# Shaping a minibinder for a Methanofollis nucleotidyltransferase domain

The starting design is a 70-residue minibinder that lays three helices against its target, a nucleotidyltransferase domain-containing protein from Methanofollis. Every structure here is computed, and every outcome comes from comparing modelled interfaces rather than from measurement.

Target sequence: METAAEAWPHVVGPLADHPAVLAIVLFGSTATGNRRPFSDIDLCIIASRPLQREEKEDLFSNSAPGFDLSLFQDLPLIIQYRVFRDGKVLFCRDEMQLQRLKGRTISRYLDFSHILRRCSERVLGECHARS

Starting design: PSYLDRFLEEESEEELRFYLRVMRAILANDDPGLSRFFARGFGFDVDERSDAEVRESVRFLARRYEARLA

Computed backbone of the complex, before any changes:
């Protein structure tokens, strides 16, 4: 069981108090050290279950200037993969559940990337044959 | 900035060029199945959109990637 670093407790604390929040992950340029001046800090909220509209609105009411909040379940697969690849976990309620989600996400991304690579090779070959 | 803007700024040039190659191949061959598969991975709601709408989304993304790599 690992305790996330207590970065920005005035934003992370209220988010972590919501019982449906499984984890909060810092991602984007701030996590990789490539942050540009004055860019927002990207925080990804990972829920343990699907959220209703009112619950999402409540969570996002905790936004603060300088922060950009995202819900993991609403992110595209390519971004979900980046969250786990490059992100830094600031809070986690259930490490086992988080690791299972991470595994599924990485597996889905690798399948996606492999299929795109194979299909682009076939499409380019077929394009030449058809012209 | 929007999702797309942040992704374009933060993704490696190598990965941007990979995705641009894929999008150009899709557009050159007009493959609706591959277009939908690609667009779904980028978060587009392909289930509610026609083949033409999905194709235009791929074209939009390709133009954004070209601008970022210029």
């Amino acid at each position: 069981m690992e305790t996330a670093a207590e970065a920005w407790p005035h934003v992370v604390g209220p988010l972590a108090d919501h019982p449906a929040v499984l984890a909060i992950v810092l991602f984007g340029s701030t996590a990789t050290g490539n942050r540009r001046p004055f860019s927002d800090i990207d925080l990804c909220i990972i829920a343990s279950r699907p959220l209703q509209r009112e619950e999402k609105e409540d969570l996002f009411s905790n936004s603060a200037p300088g922060f950009d909040l995202s819900l993991f379940q609403d992110l595209p697969l390519i971004i979900q993969y980046r969250v786990f690849r490059d992100g830094k976990v600031l809070f986690c309620r259930d490490e086992m559940q988080l690791q299972r989600l991470k595994g599924r996400t990485i597996s889905r991304y690798l399948d996606f990337s492999h299929i795109l690579r194979r299909c682009s090779e076939r499409v380019l070959g077929e394009c030449h044959a058809r012209s | 900035p929007s999702y797309l803007d942040r992704f374009l700024e933060e993704e490696s040039e190598e990965e941007l060029r990979f995705y641009l190659r894929v999008m150009r191949a899709i557009l050159a061959n007009d493959d609706p199945g591959l277009s939908r598969f690609f667009a779904r991975g980028f978060g587009f709601d392909v289930d509610e959109r026609s083949d033409a709408e999905v194709r235009e989304s791929v074209r939009f993304l390709a133009r954004r990637y070209e601008a970022r790599l210029a």

The binder's first helix rests on target Pro76, Ile78 and Ile79 and reaches the acidic Asp42 and Asp68. Its second and third helices lie along the target helix bearing Phe112, Leu116, Cys119 and Val123. Each mutant is built from the running best and compared with it, and substitutions always refer to the binder.

## Arg6Gln and Val22Ala

Claim: the Arg6Gln, Val22Ala mutant is predicted to bind better than the starting design. Agree or disagree?

Prediction: Agree, it binds better and becomes the running best. In the first helix, Gln6 trades arginine's salt bridges with target Asp42 and Asp68 for a hydrogen bond to Asp42. In the second, Ala22 still touches target Leu116 and adds a backbone hydrogen bond to Ser120, while binder Phe18 gains target Ser113. The smaller alanine may let the helices settle closer, though this mutant alone cannot assign credit.

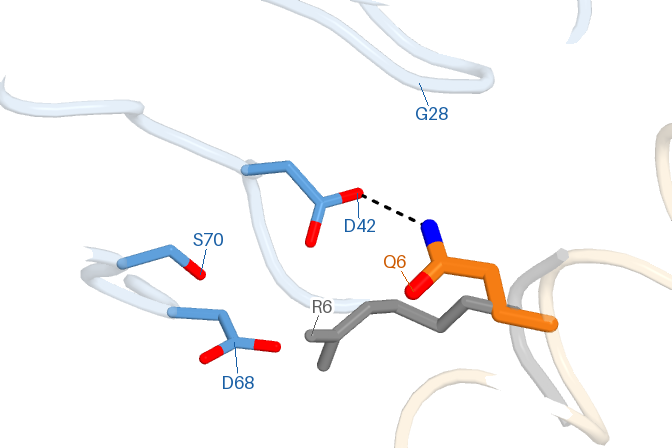
Arg6Gln near target Asp42 and Asp68, with the old side chain gray, the new one orange and the target's residues blue. Each close-up shows one of several predicted models, with close polar atoms joined by dashes; the text follows the consensus of the predictions, so the two can differ.

## Gln6Arg

Is the Gln6Arg mutant a poorer modelled binder than the running best?

Prediction: No, a roughly equivalent one, so Gln6 stays. Arginine restores the salt bridges with target Asp42 and Asp68 to no clear benefit, which suggests that Val22Ala supplied the earlier gain.

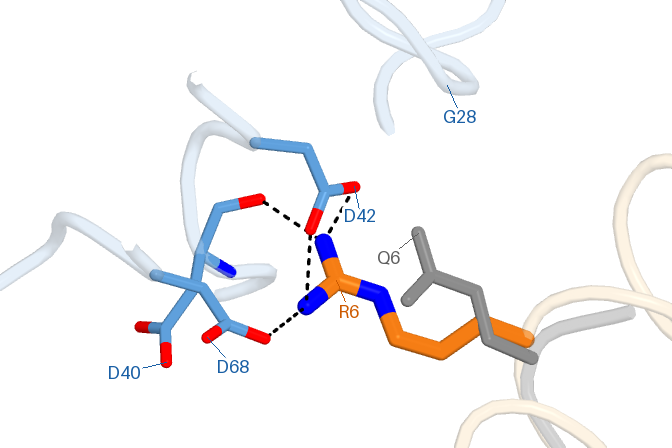
Gln6Arg beside target Asp40, Asp42 and Asp68.

## Gln6Ala and Phe18Tyr

Would you keep the Gln6Ala, Phe18Tyr mutant or drop it?

Prediction: Drop it; binding suffers greatly, and no reliable complex emerges. Alanine cannot make glutamine's hydrogen bond to target Asp42, and tyrosine adds a hydroxyl to the second-helix ring that lay against target Ser113, Leu116 and Arg117. Either could be responsible.

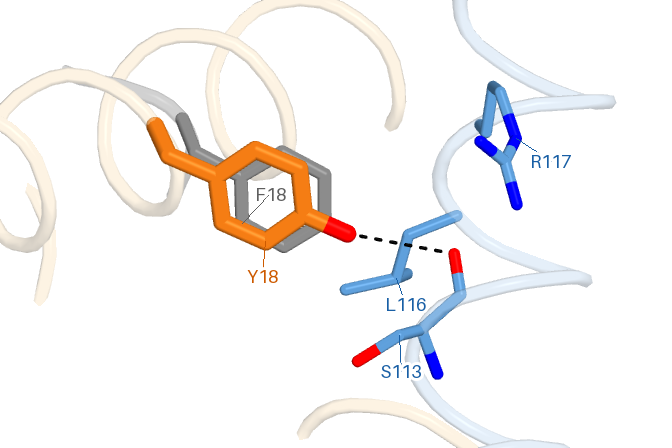
Phe18Tyr with target Ser113, Leu116 and Arg117.

## Ala25Val

Is it correct to expect the Ala25Val mutant to outperform the running best?

Prediction: Incorrect; it underperforms badly. Valine meets target Cys119 and Val123 just as alanine does, so the contacts leave the loss unexplained. A branched side chain may be too bulky where the second helix meets the target.

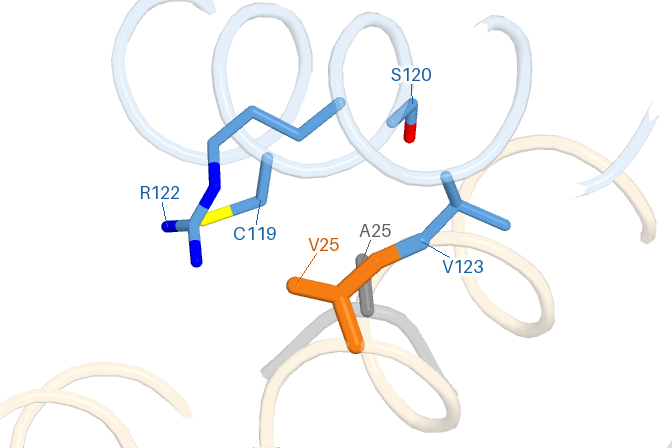
Ala25Val facing target Cys119 and Val123.

## Glu10Met

Claim: the Glu10Met mutant should bind better than the running best. Agree or disagree?

Prediction: Disagree; it binds worse, and Glu10 stays. This first-helix glutamate sits against target Gly28 and Ser29 and forms a salt bridge with Arg82. Methionine retains only Gly28, and although binder Tyr3 picks up target Leu75, that apparently cannot make up for the lost charge pair.

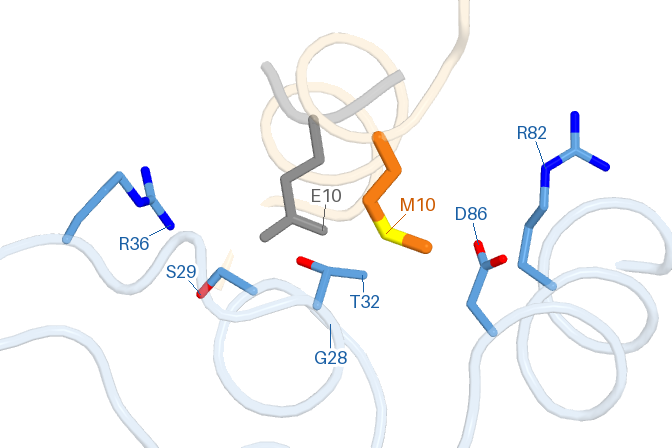
Glu10Met among target Gly28, Ser29 and Arg82.

## Phe18Leu

Does the Phe18Leu mutant make a poorer predicted binder than the running best?

Prediction: Yes, a poorer one, and it is set aside. Phenylalanine spreads over target Ser113, Leu116 and Arg117, whereas leucine only grazes Arg117 and Ser120. Binder Phe38 gains target Phe112, but the flat ring's coverage seems to matter more.

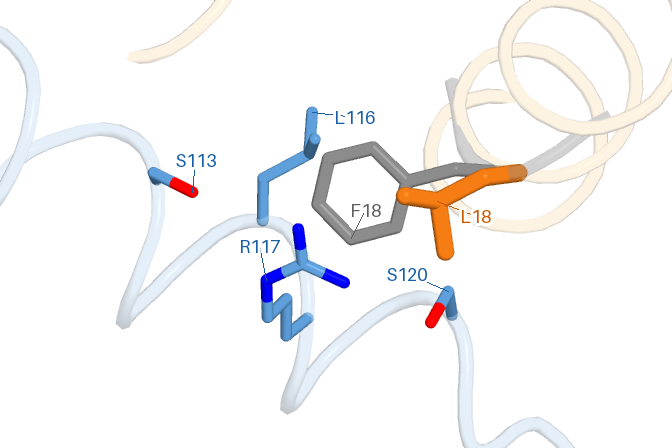
Phe18Leu beside target Ser113, Leu116, Arg117 and Ser120.

## Tyr3Leu and Gly41Leu

Should the Tyr3Leu, Gly41Leu mutant be kept or dropped?

Prediction: Drop it; binding falls sharply, with no dependable placement on the target. In the running best, Tyr3 covers target Pro76 and Ile79, while Gly41 in the third helix hydrogen-bonds backbone to backbone with target Leu77 and Ile78. Losing the ring or crowding that close approach could each do harm.

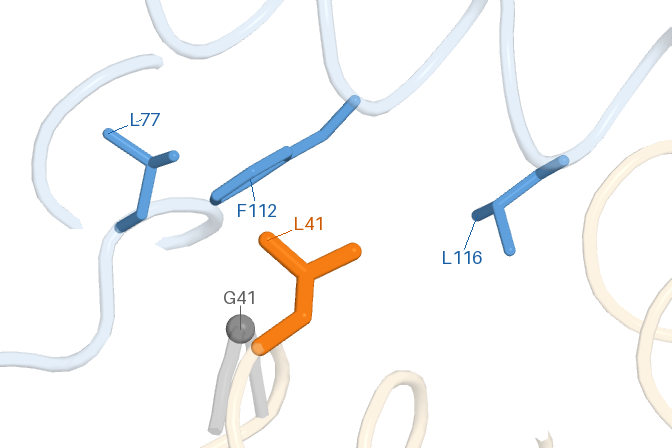
Gly41Leu near target Leu77, Phe112 and Leu116.

## Ala25Leu

Is it correct to say that the Ala25Leu mutant outperforms the running best in modelled binding?

Prediction: Incorrect; it falls far short, and its position on the target is uncertain. With valine also disfavored, the space against target Cys119 and Val123 appears to suit something as small as alanine, which stays.

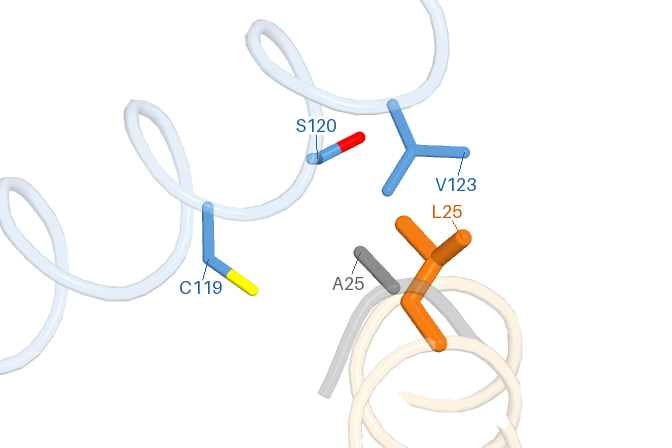
Ala25Leu against target Cys119, Ser120 and Val123.

## Phe38Tyr

Claim: the Phe38Tyr mutant is a better predicted binder than the running best. Agree or disagree?

Prediction: Disagree; it binds worse, so Phe38 remains. The third-helix ring keeps target Leu116 and adds Phe112, so lost contacts are not the explanation. A hydroxyl may be costly to bury in such nonpolar surroundings.

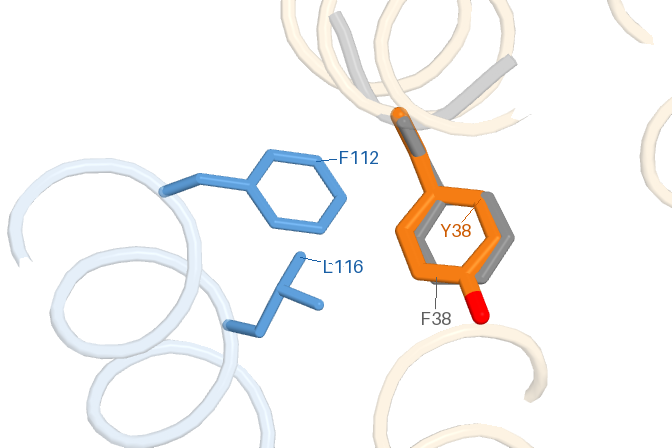
Phe38Tyr next to target Phe112 and Leu116.

## Glu10Arg and Tyr19Val

Is the Glu10Arg, Tyr19Val mutant expected to be a poorer binder than the running best?

Prediction: Yes, a far poorer one, lacking a credible bound arrangement. Arginine reverses the charge that paired with target Arg82. In the second helix, valine removes the tyrosine that hydrogen-bonded to target Tyr109 and leaned on Leu116. Their separate costs are unknown.

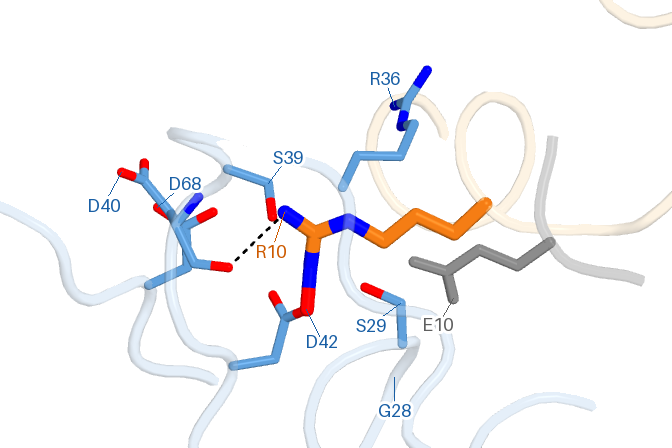
Glu10Arg near target Ser29, Arg36 and Asp42.

## Glu9Gln

Would you keep or drop the Glu9Gln mutant?

Prediction: Either way; binding hardly shifts, and Glu9 stays. Both side chains merely brush target Arg36 from the first helix, so the charge seems to contribute little.

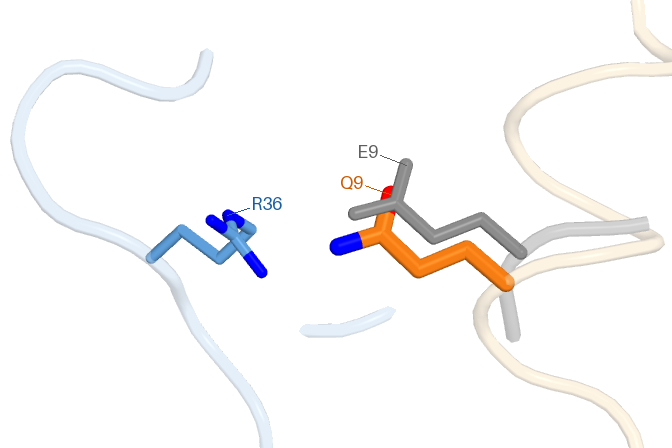
Glu9Gln beside target Arg36.

## Ala22Met

Is it correct that the Ala22Met mutant is computed to outperform the running best?

Prediction: Incorrect; it does much worse and finds no convincing fit. Alanine nestles against target Leu116 with its backbone bonded to Ser120. Methionine probably holds the helices apart, consistent with the apparent benefit of trimming valine here.

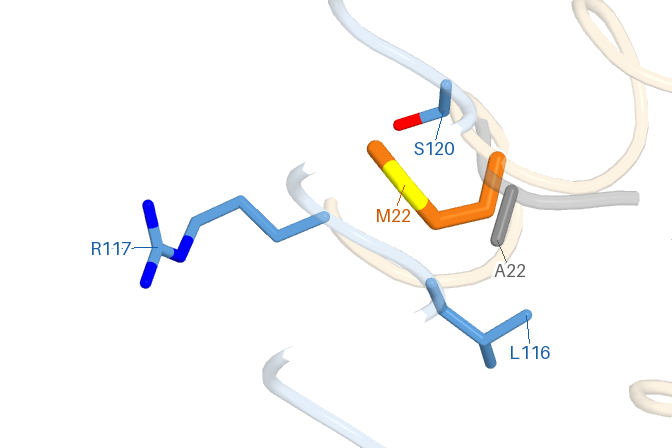
Ala22Met facing target Leu116, Arg117 and Ser120.

## Tyr3Val and Phe37Gln

Claim: the Tyr3Val, Phe37Gln mutant should be a better binder than the running best. Agree or disagree?

Prediction: Disagree; it binds far worse, with no trustworthy docking. Valine removes the ring over target Pro76 and Ile79, while glutamine puts a polar group where the third helix met target Phe112 and Ile115. Both plausibly weaken hydrophobic packing, but neither is tested alone.

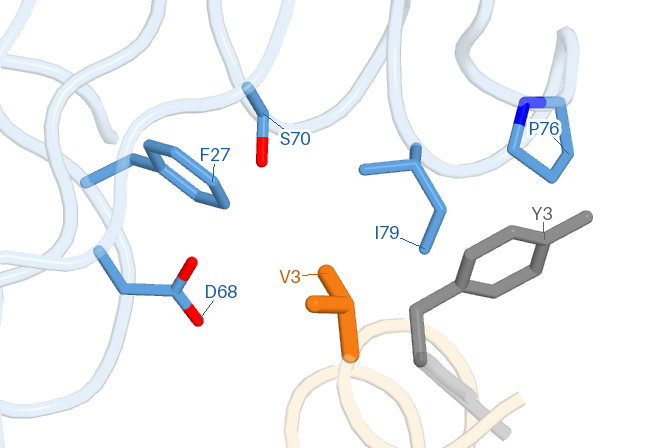
Tyr3Val near target Pro76 and Ile79.

## Phe18Trp

Is the Phe18Trp mutant a poorer predicted binder than the running best?

Prediction: Yes, much poorer, and the complex cannot be modelled with confidence. The double ring may overfill the site formed by target Ser113, Leu116 and Arg117. Since the smaller leucine also loses ground, phenylalanine looks well matched.

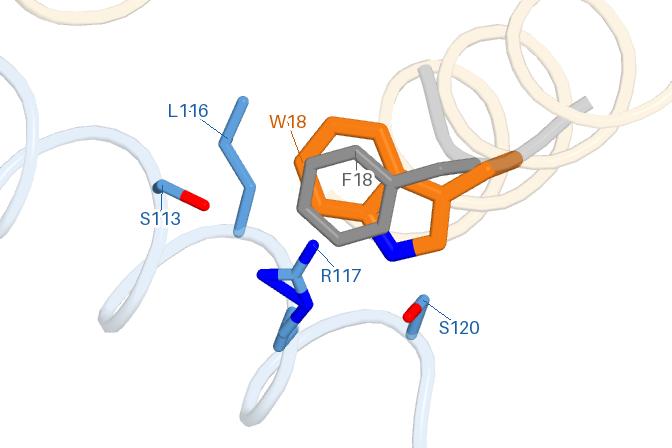
Phe18Trp among target Ser113, Leu116 and Arg117.

## Asn29Ile

Would you keep the Asn29Ile mutant or drop it?

Prediction: Keep it; binding improves, making this the running best. Asparagine, late in the second helix, has no consistent partner on the target. Isoleucine reaches target Cys119, Arg122 and Val123, probably extending the hydrophobic interface.

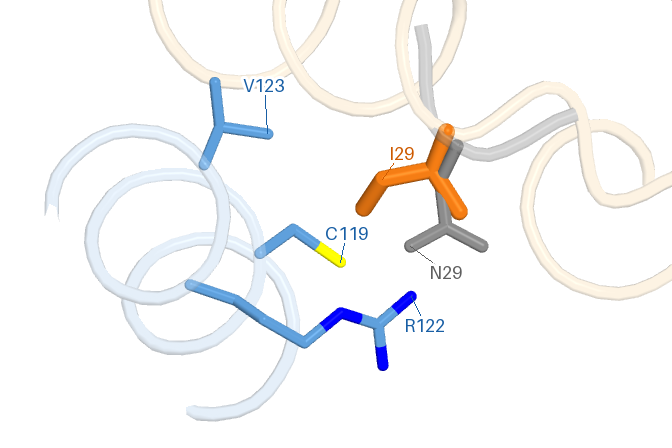
Asn29Ile with target Cys119, Arg122 and Val123.

## Glu9Gly

Is it correct to expect the Glu9Gly mutant to outperform the running best?

Prediction: Incorrect; it underperforms by a wide margin, although neither residue holds a lasting target contact. Elsewhere, binder Phe7 loses target Ile78, and binder Phe18 loses target Ser113 and Leu116. Binder Tyr19, Ala25 and Ala28 gain target Ile78, Ser120 and Val123, respectively. Flexible glycine may unsettle the first helix and shift the whole fit.

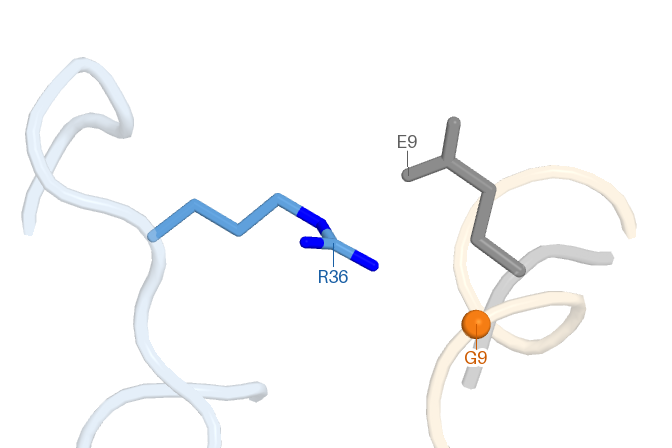
Glu9Gly near target Arg36.

## Tyr19Phe and Ile29Glu

Claim: the Tyr19Phe, Ile29Glu mutant is predicted to bind better than the running best. Agree or disagree?

Prediction: Disagree; it's about equal, and neither substitution is adopted. Phe19 replaces the hydrogen bond to target Tyr109 with packing and keeps Leu116. Glu29 gives up target Cys119, keeps Val123 and forms a salt bridge with Arg122. Nearby, binder Ile26 loses target Cys119, while binder Arg21 and Ala25 gain target Ser120 and Leu124, respectively. Both substitutions may be tolerated, or their effects may cancel.

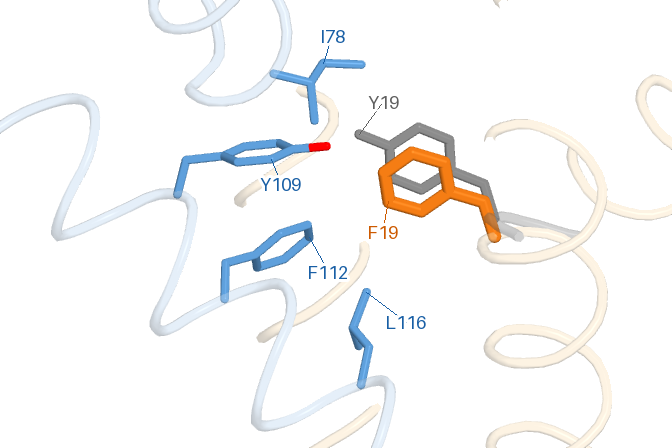
Tyr19Phe beside target Tyr109, Phe112 and Leu116.

## Phe37Leu and Gly41Asn

Is the Phe37Leu, Gly41Asn mutant a poorer modelled binder than the running best?

Prediction: No, it is a better binder and becomes the running best. Leu37 preserves the packing against target Phe112 and Ile115. Asn41 retains the backbone hydrogen bonds with target Leu77 and Ile78 and adds contact with Leu77 and Phe112. Binder Tyr3 gains target Ile78, though binder Glu15 loses its salt bridge with target Arg85 and binder Ala22 its bond to target Ser120. The added packing may explain the gain, but the credit belongs to the pair.

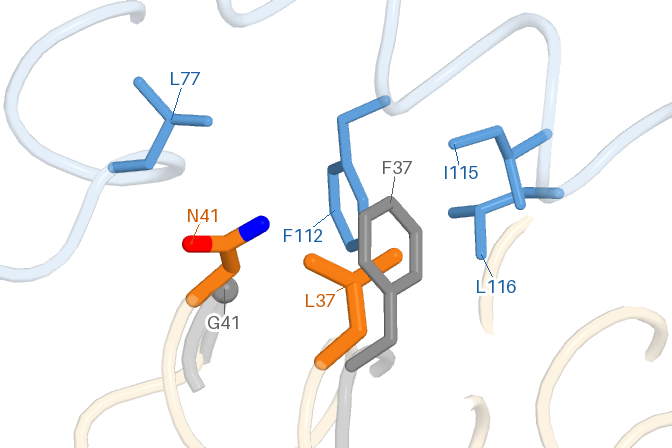
Gly41Asn and Phe37Leu against target Leu77, Phe112 and Ile115.

## Gln6Glu and Glu15Arg

Should the Gln6Glu, Glu15Arg mutant be kept or dropped?

Prediction: Either way; binding is about the same, so the running best stands. Glu6 swaps the hydrogen bond to target Asp42 for a nearby like charge. In the second helix, Glu15 only skims target Arg85 and Tyr109, whereas Arg15 hydrogen-bonds to Tyr109 but brings positive charge near Arg85. The repulsions may be weak, or offset by the new bond.

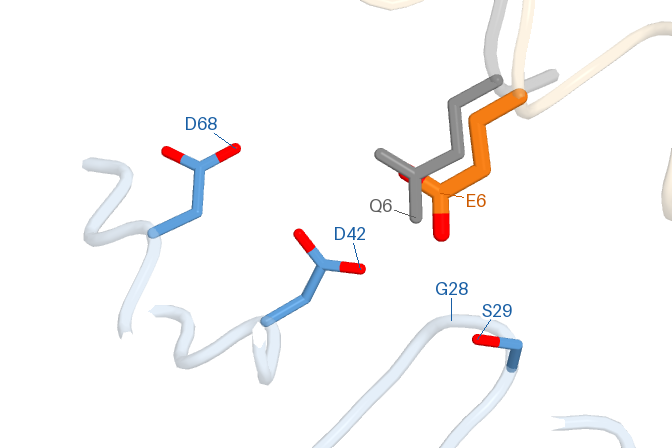
Gln6Glu near target Asp42 and Asp68.

## The final design

The best design overall carries Arg6Gln, Val22Ala, Asn29Ile, Phe37Leu and Gly41Asn. It is predicted to bind far better than the start, with a confidently modelled interface.

Final sequence: PSYLDQFLEEESEEELRFYLRAMRAILAIDDPGLSRLFARNFGFDVDERSDAEVRESVRFLARRYEARLA

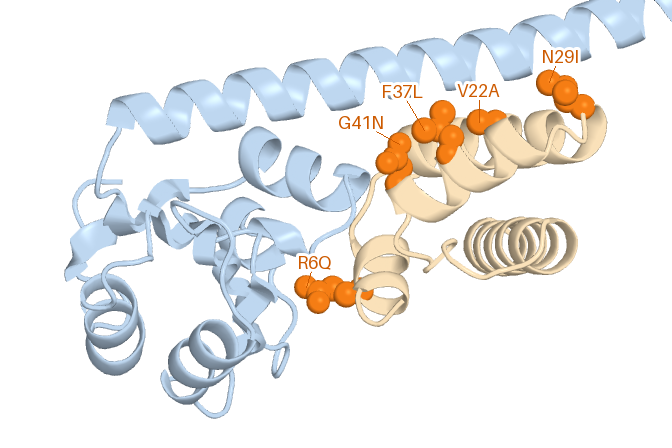
The final complex, with the target pale blue, the binder pale orange and the side chains that differ from the start as orange spheres.

## What this target wants from a binder

The predictions favor a close, largely hydrophobic fit along the target helix from Phe112 to Val123. On the binder, that means phenylalanine at 18 and 38 and small alanines at 22 and 25. Isoleucine at 29 extends the packing, while glutamate there breaks even alongside Phe19.

Around target Pro76 to Ile79, the favored design places Tyr3, Phe7 and Phe42, with the backbone of residue 41 hydrogen-bonded to the target. Leu37 and Asn41 are favored as a pair. Rings at binder positions 3 and 19 seem worth retaining, though they are only ever removed alongside other substitutions.

Among the binder's polar positions, the predictions favor glutamate at 10, opposite target Arg82. Position 6 accepts glutamine or arginine, and glutamate together with Arg15. They argue against bulk at 22 or 25, leucine or tryptophan at 18, a hydroxyl at 38, methionine at 10 and glycine at 9, where the integrity of the helix may matter more than any contact.